The target was UPF0235 protein D6786_02875, from a Gammaproteobacteria bacterium. Its binding site combined a tryptophan-bearing strand near the N-terminus with a loop and helix near the C-terminus.

Target sequence: MTWWRWEGEDLVLLLSIQPRARRDEVTGLHDGRLRLRITAPPVEGKANRHLLGWLADAFGVPRSRVELESGESGRRKRARIHAPGRLPEWFGRLGGEG

Starting 89-residue minibinder: SREERERRLAEEAAEELERLMAEGRSPGKYNRMNDILQRFSRRVESEEAFDELERRVRERARRYRGRDVRRALRVFFVMLEHFRRLLRQ

In silico complex, binder last:
Amino acid sequence: MTWWRWEGEDLVLLLSIQPRARRDEVTGLHDGRLRLRITAPPVEGKANRHLLGWLADAFGVPRSRVELESGESGRRKRARIHAPGRLPEWFGRLGGEG
Amino acid sequence: SREERERRLAEEAAEELERLMAEGRSPGKYNRMNDILQRFSRRVESEEAFDELERRVRERARRYRGRDVRRALRVFFVMLEHFRRLLRQ
């Protein structure tokens, strides 16, 4: 199972989040999820807000086009990006590896 | 030659993409589009190949009308530019 899929024009991502990192970075794939480190503190509201902003920037859309579908609490999350304006470089490098 | 091979690859990919765009709304359409472009990008070495693919897809898409095709083209261009950028690196 791959960590991404298109549903219509939306791109759905399966993520595993590590907060309180030194920098925001994609670290690879694990268990069918994109493993992502973020600098936000391990306070769920702040971590989720940071994540959605980071995704918005990466996929070239306003934050309003990025939503968290599940995993509001916890490290395993599903995010949806409506009509991405671009795909980040790491998207192609990781591809369908899962 | 490389140029001749890449032109043939672009023609083949454009045919696949046209058939996909003509399906209208179909399950997994854009996931299959990504697969087609990924395979193409793995086989070509030049940006000219991406220019050729883009030209062929635009030409073929002119035969179709409607929102589904316009949406498919928009997603295609997002994906195409993504793979083109990976080649530059």
């Amino acid at each position: 199972m791959t960590w991404w899929r298109w549903e219509g024009e939306d791109l759905v991502l399966l993520l595993s989040i590590q907060p309180r990192a030194r920098r925001d970075e994609v670290t690879g794939l694990h268990d069918g999820r994109l493993r992502l480190r973020i600098t936000a503190p391990p306070v769920e509201g702040k971590a989720n807000r940071h994540l959605l902003g980071w995704l918005a920037d990466a996929f070239g859309v306003p934050r309003s086009r990025v939503e968290l579908e599940s995993g509001e609490s916890g490290r395993r999350k599903r995010a949806r990006i409506h009509a991405p304006g671009r795909l980040p470089e790491w998207f192609g490098r990781l591809g369908g590896e899962g | 030659s490389r140029e001749e091979r890449e032109r043939r690859l672009a023609e083949e990919a454009a045919e696949e993409l046209e058939r996909l765009m003509a399906e209208g709304r179909s399950p997994g359409k854009y996931n299959r589009m990504n697969d087609i472009l990924q395979r193409f990008s793995r086989r070509v070495e030049s940006e000219e190949a991406f220019d050729e693919l883009e030209r062929r897809v635009r030409e073929r898409a002119r035969r179709y009308r409607g929102r589904d095709v316009r949406r498919a083209l928009r997603v295609f261009f997002v994906m195409l530019e993504h793979f083109r950028r990976l080649l530059r690196q």

The binder's second helix lay against target W4, R5, W6 and G8, while its fourth reached W6, E9 and the stretch from G85 to G92. The structures and binding effects below may be plausible, but all were computed, not measured.

## Round 1: F77Q+R85A

With F77Q+R85A, predicted affinity increased, and this became the running best. Neither fourth-helix position held a steady target contact afterwards; binder R85 had only grazed target R86 and L87. Removing a positive charge near a target arginine may have helped, but the two changes were not separated.

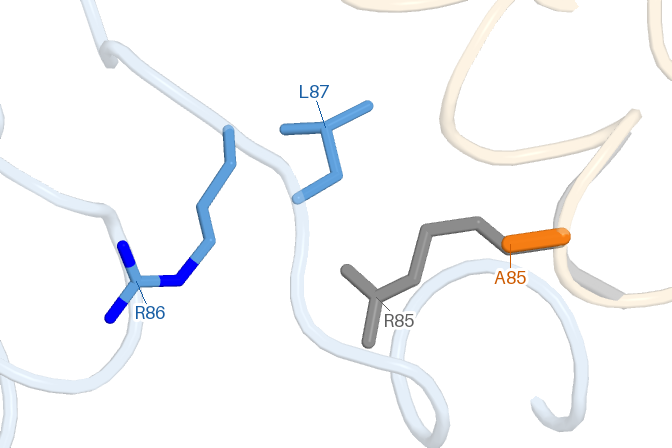
R85A beside target R86 and L87, with the old side chain gray, the new one orange and target residues blue. Each close-up shows one of several predicted models, with close polar atoms joined by dashes; the text goes by what most predictions agree on, which may be fewer bonds.

## Round 2: N31E+H82F

N31E+H82F ranked far lower, with no reliable binding pose. Binder N31 had hydrogen-bonded to the backbone of target W6, and H82 to the backbone of target L87 and G92. Phenylalanine cannot make those bonds and glutamate normally only accepts them, so either change could have been responsible.

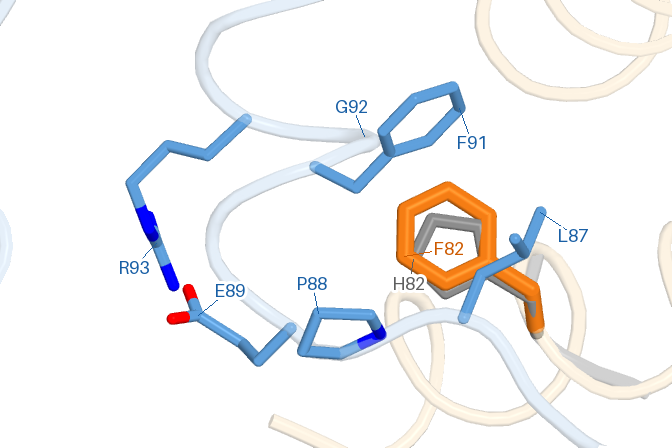
H82F laid onto the earlier pose, near target L87, E89, F91 and G92.

## Round 3: Q38S+R71Y

Predicted affinity decreased sharply with Q38S+R71Y, and the binder could not be placed confidently. Binder Q38 had only brushed target G92, G95 and G96, whereas R71 had formed a salt bridge with target E9. Losing that charge pair was the likelier cause.

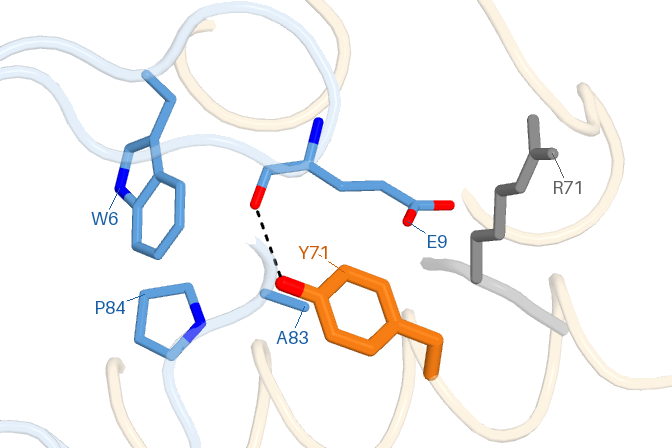
R71Y with target W6, E9, A83 and P84.

## Round 4: R42L+R71D+H82I

R42L+R71D+H82I also ranked far lower and gave no dependable complex. Binder R42 had been marginal, skimming target G96. However, aspartate at 71 would put a negative charge near target E9, and isoleucine at 82 could not replace histidine's hydrogen bonds.

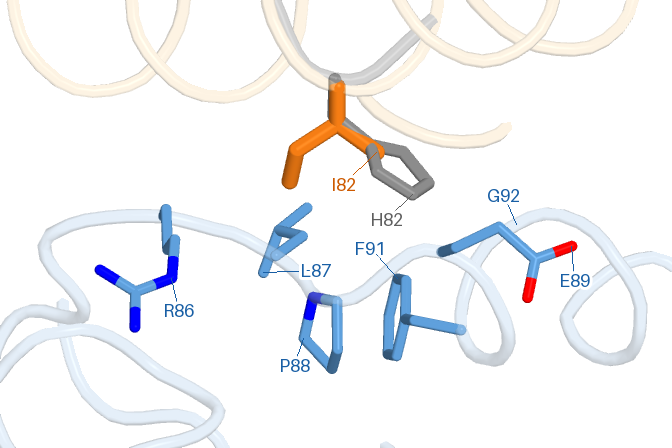
H82I superimposed on the earlier pose, with target R86 through G92.

## Round 5: N31L+N34D+L86N

N31L+N34D+L86N brought a large decrease in predicted affinity and left the pose uncertain. Leucine removed the hydrogen-bonding amide at binder 31, aspartate added charge where N34 had met target W4, and asparagine made position 86, previously against target E89 and G92, polar. Any of these might have mattered.

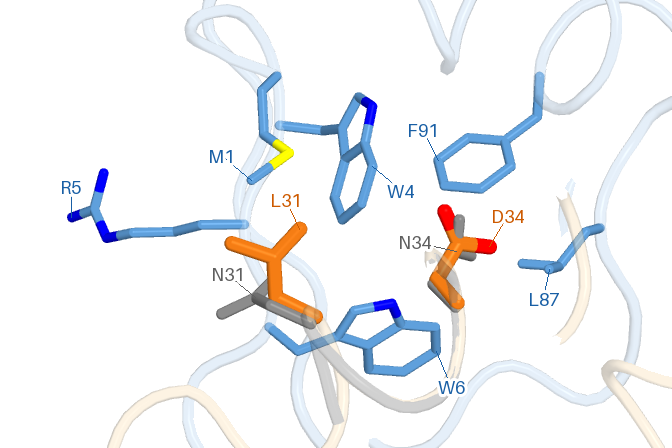
N31L and N34D laid onto the earlier pose, near target W4, R5, W6, L87 and F91.

## Round 6: Y30K+N34I+D35M

The Y30K+N34I+D35M variant ranked far lower, without a trustworthy pose. Binder Y30 had rested on target W6 and G8, where flexible lysine would probably be a poor substitute for a ring. N34 had touched target W4, while D35 had no steady partner.

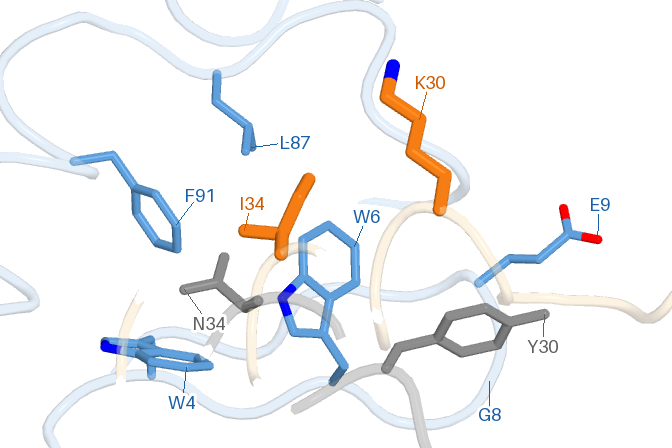
N34I and Y30K with target W4, W6, G8, E9, L87 and F91.

## Round 7: N34I

With N34I alone, predicted affinity decreased steeply and no confident pose remained. This change was therefore enough to account for round 6. Although isoleucine is hydrophobic, its branching close to the backbone may have fitted poorly against target W4.

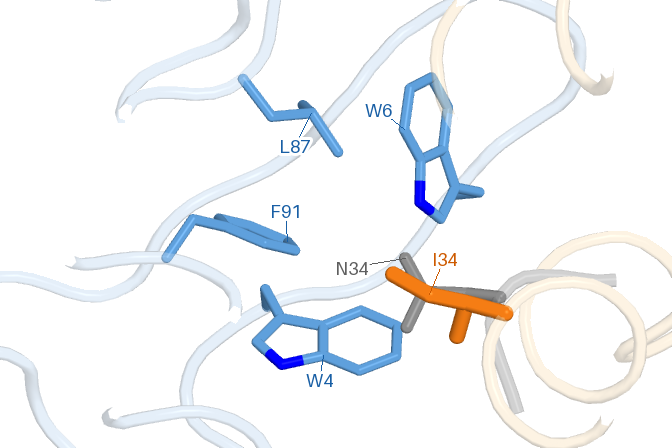
N34I near target W4, W6, L87 and F91.

## Round 8: N31F+F83W+L86I

N31F+F83W+L86I ranked far below the running best, with no settled placement. Phenylalanine at binder 31 could not keep the hydrogen bond to target W6, and isoleucine reshaped the side chain facing target E89 and G92. Binder F83 had no steady target contact, though enlarging it could have disturbed the fold.

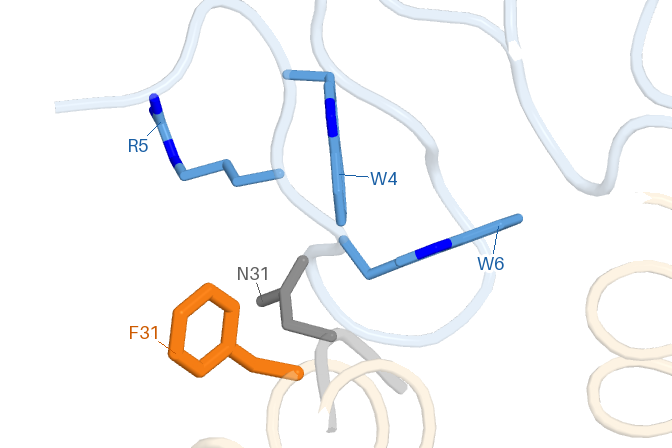
N31F beside target W4, R5 and W6.

## Round 9: L86R+Q89K

For L86R+Q89K, predicted affinity decreased, though less drastically. Binder L86 had sat against target E89 and G92, but arginine only grazed G92 and R93. At the binder's C-terminus, K89 gained a salt bridge to target E89 and lost glutamine's hydrogen bond to target R93. The new charge pair apparently did not make up for those losses.

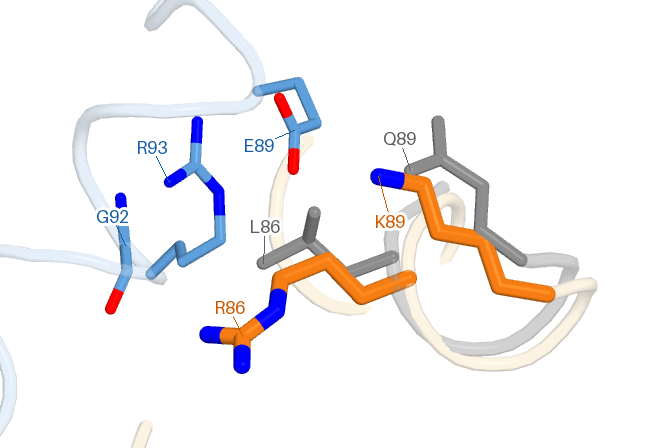
L86R and Q89K with target E89, G92 and R93.

## Round 10: N31E+N34I

N31E+N34I ranked far lower and again yielded no reliable pose. Both second-helix asparagines facing the target's W4–W6 strand were replaced. Since N34I had done as much by itself, this said little about glutamate at 31.

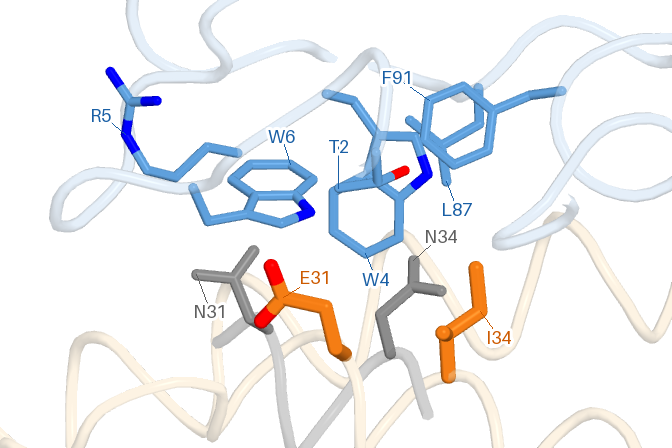
N31E and N34I near target W4, R5, W6, L87 and F91.

## Round 11: N34Y

N34Y produced a large increase in predicted affinity and became the running best. Where binder N34 had touched only target W4, tyrosine reached F91 as well. Its long, flat side chain probably bridged these aromatic residues in a way that asparagine, aspartate and isoleucine could not.

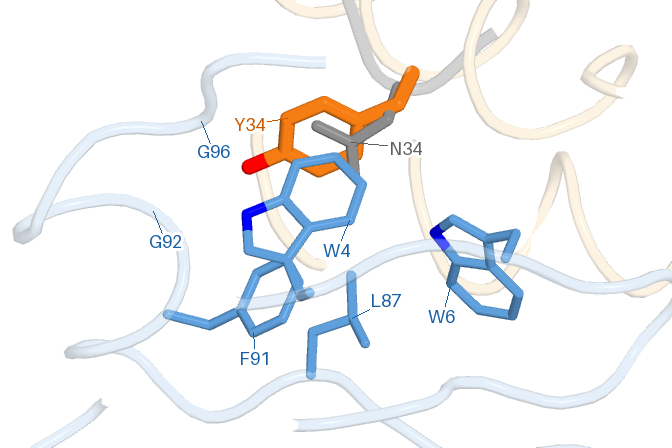
N34Y among target W4, W6, L87, F91, G92 and G96.

## Round 12: R74F+V78A+L86Q

Against the new running best, R74F+V78A+L86Q ranked far lower and lacked a credible pose. Binder R74 had paired with target E9 and touched A83, V78 had covered target G85 to L87, and L86 had met target E89 and G92. Losing a charge and hydrophobic packing together left the cause unresolved.

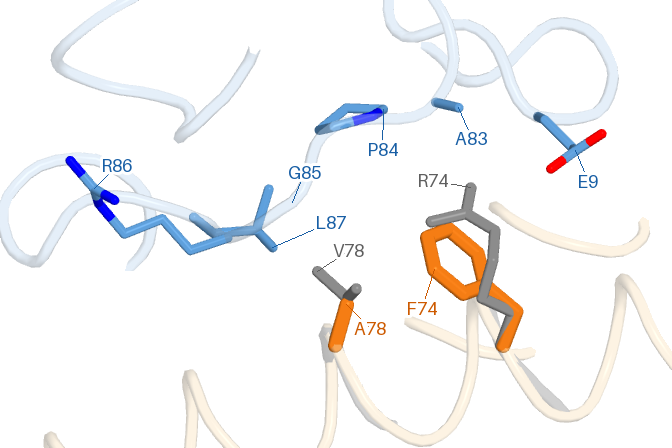
R74F and V78A laid onto the earlier pose, with target E9 and A83 through L87.

## Round 13: Q38M+H82K+L86I

Predicted affinity decreased greatly with Q38M+H82K+L86I, and the pose became uncertain. Lysine can donate hydrogen bonds, but probably lacked the geometry with which binder H82 bridged the backbone of target L87 and G92. The change at L86 could also have contributed, while Q38 had only skimmed target G96.

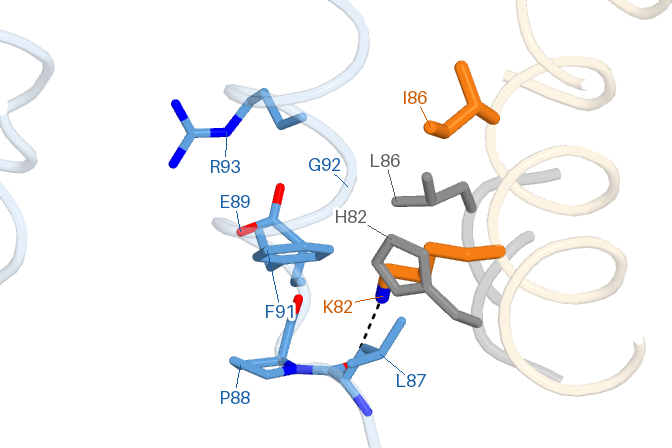
H82K and L86I with target L87, E89, F91, G92 and R93.

## Round 14: G28D+R56L+V75A

G28D+R56L+V75A ranked higher and was carried forward. Binder positions 28, in a loop, and 56, in the third helix, had no steady target contacts before or after. Alanine at 75 gave up valine's contact with target W6, yet binder Y30 gained target E9 and Y34 gained target L87. The smaller residue may have let the interface settle, but no single change could be credited.

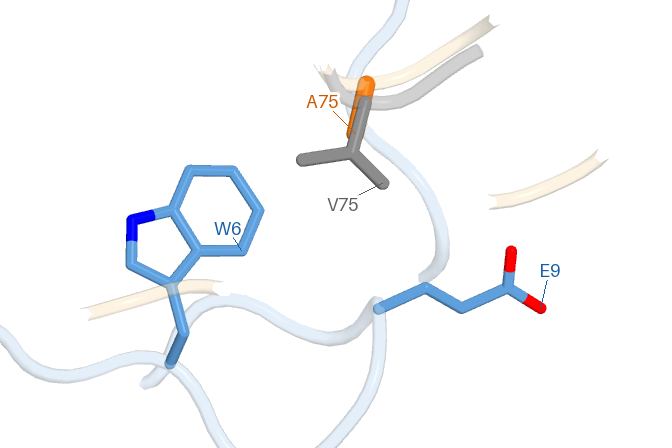
V75A near target W6 and E9.

## Round 15: N31Q+R74L

With N31Q+R74L, predicted affinity decreased substantially. Binder Q31 kept the hydrogen bond to target W6 and also reached W4, but L74 lost the salt bridge to target E9. Binder P27 gained a backbone hydrogen bond to target G8 as Y30 lost contact with it. The missing salt bridge seemed the likelier cause, although this local shift may have contributed.

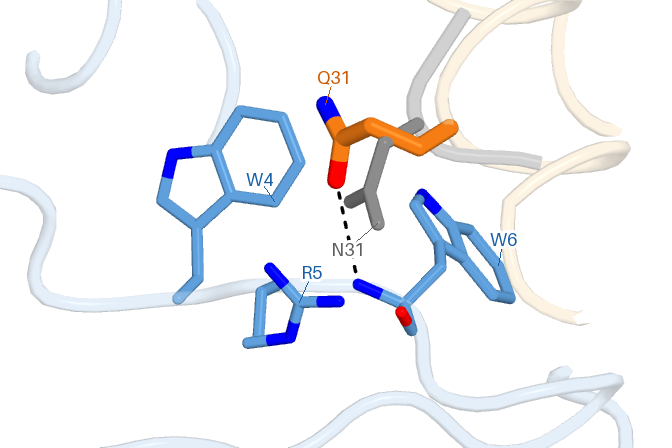
N31Q beside target W4, R5 and W6.

## Round 16: L87Y

L87Y left the ranking essentially unchanged and was not kept. Neither leucine nor tyrosine at this fourth-helix binder position steadily touched the target. Binder H82 lost its packing against target G92, with little apparent effect.

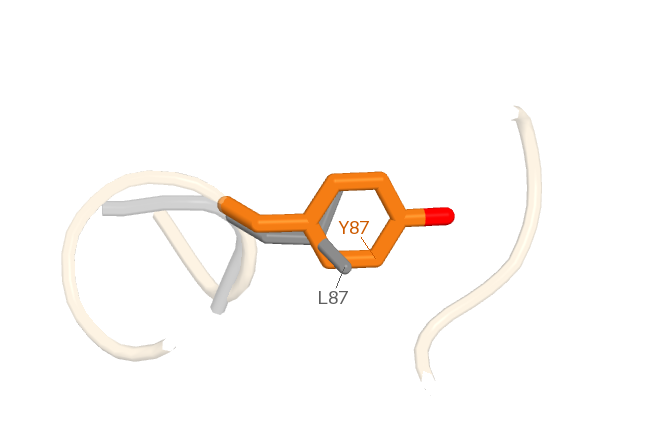
Binder L87Y, with no target residue close enough to draw.

## Round 17: E47D+A85E

Predicted affinity held about level with E47D+A85E, so the running best stayed. Neither binder 47, in the third helix, nor 85, in the fourth, made steady target contacts before or after, which probably explained the tolerance.

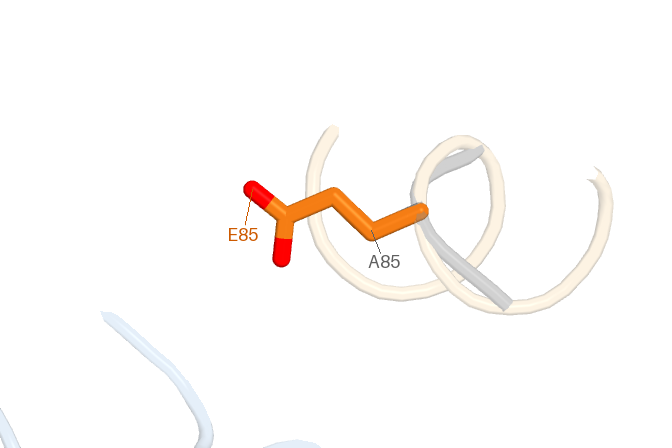
A85E, with no target residue near enough to show.

## The final design and what the target favors

The best design came from round 14 and carried G28D+N34Y+R56L+V75A+F77Q+R85A. It ranked far higher than the start, with a confidently predicted interface.

Final sequence: SREERERRLAEEAAEELERLMAEGRSPDKYNRMYDILQRFSRRVESEEAFDELERLVRERARRYRGRDVRRALRAFQVMLEHFRALLRQ

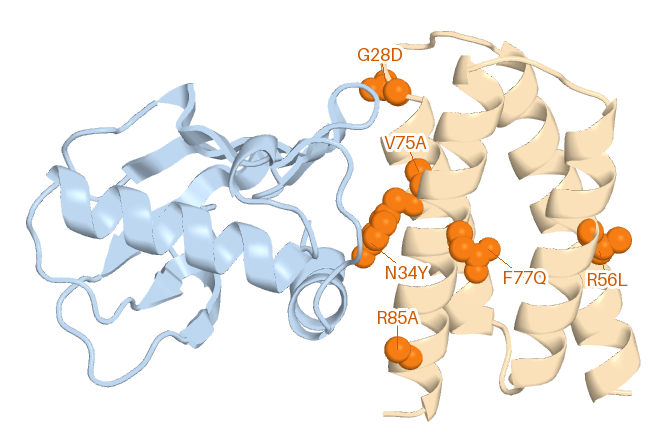
The final complex, with the target pale blue, the binder pale orange and the changed side chains as orange spheres.

The predictions favored an aromatic side chain at binder 34, where tyrosine spanned target W4, L87 and F91 and gave the clearest gain from a single change. Isoleucine there was strongly disfavored.

The other preferences were less certain, because those positions were only changed in combination or not at all. The predictions favored keeping N31 and H82 for hydrogen bonds to the target backbone, and arginines at 71 and 74 for salt bridges with target E9. Binder Y30 and M79 supplied packing on target W6, V78 on target G85 and R86, and L86 on target E89 and G92, while position 75 could be small.

On this evidence, a binder should avoid neutral or acidic replacements for the two arginines, side chains at 31 or 82 that cannot reproduce the backbone hydrogen bonds, and polar or branched substitutes such as asparagine or isoleucine at 86.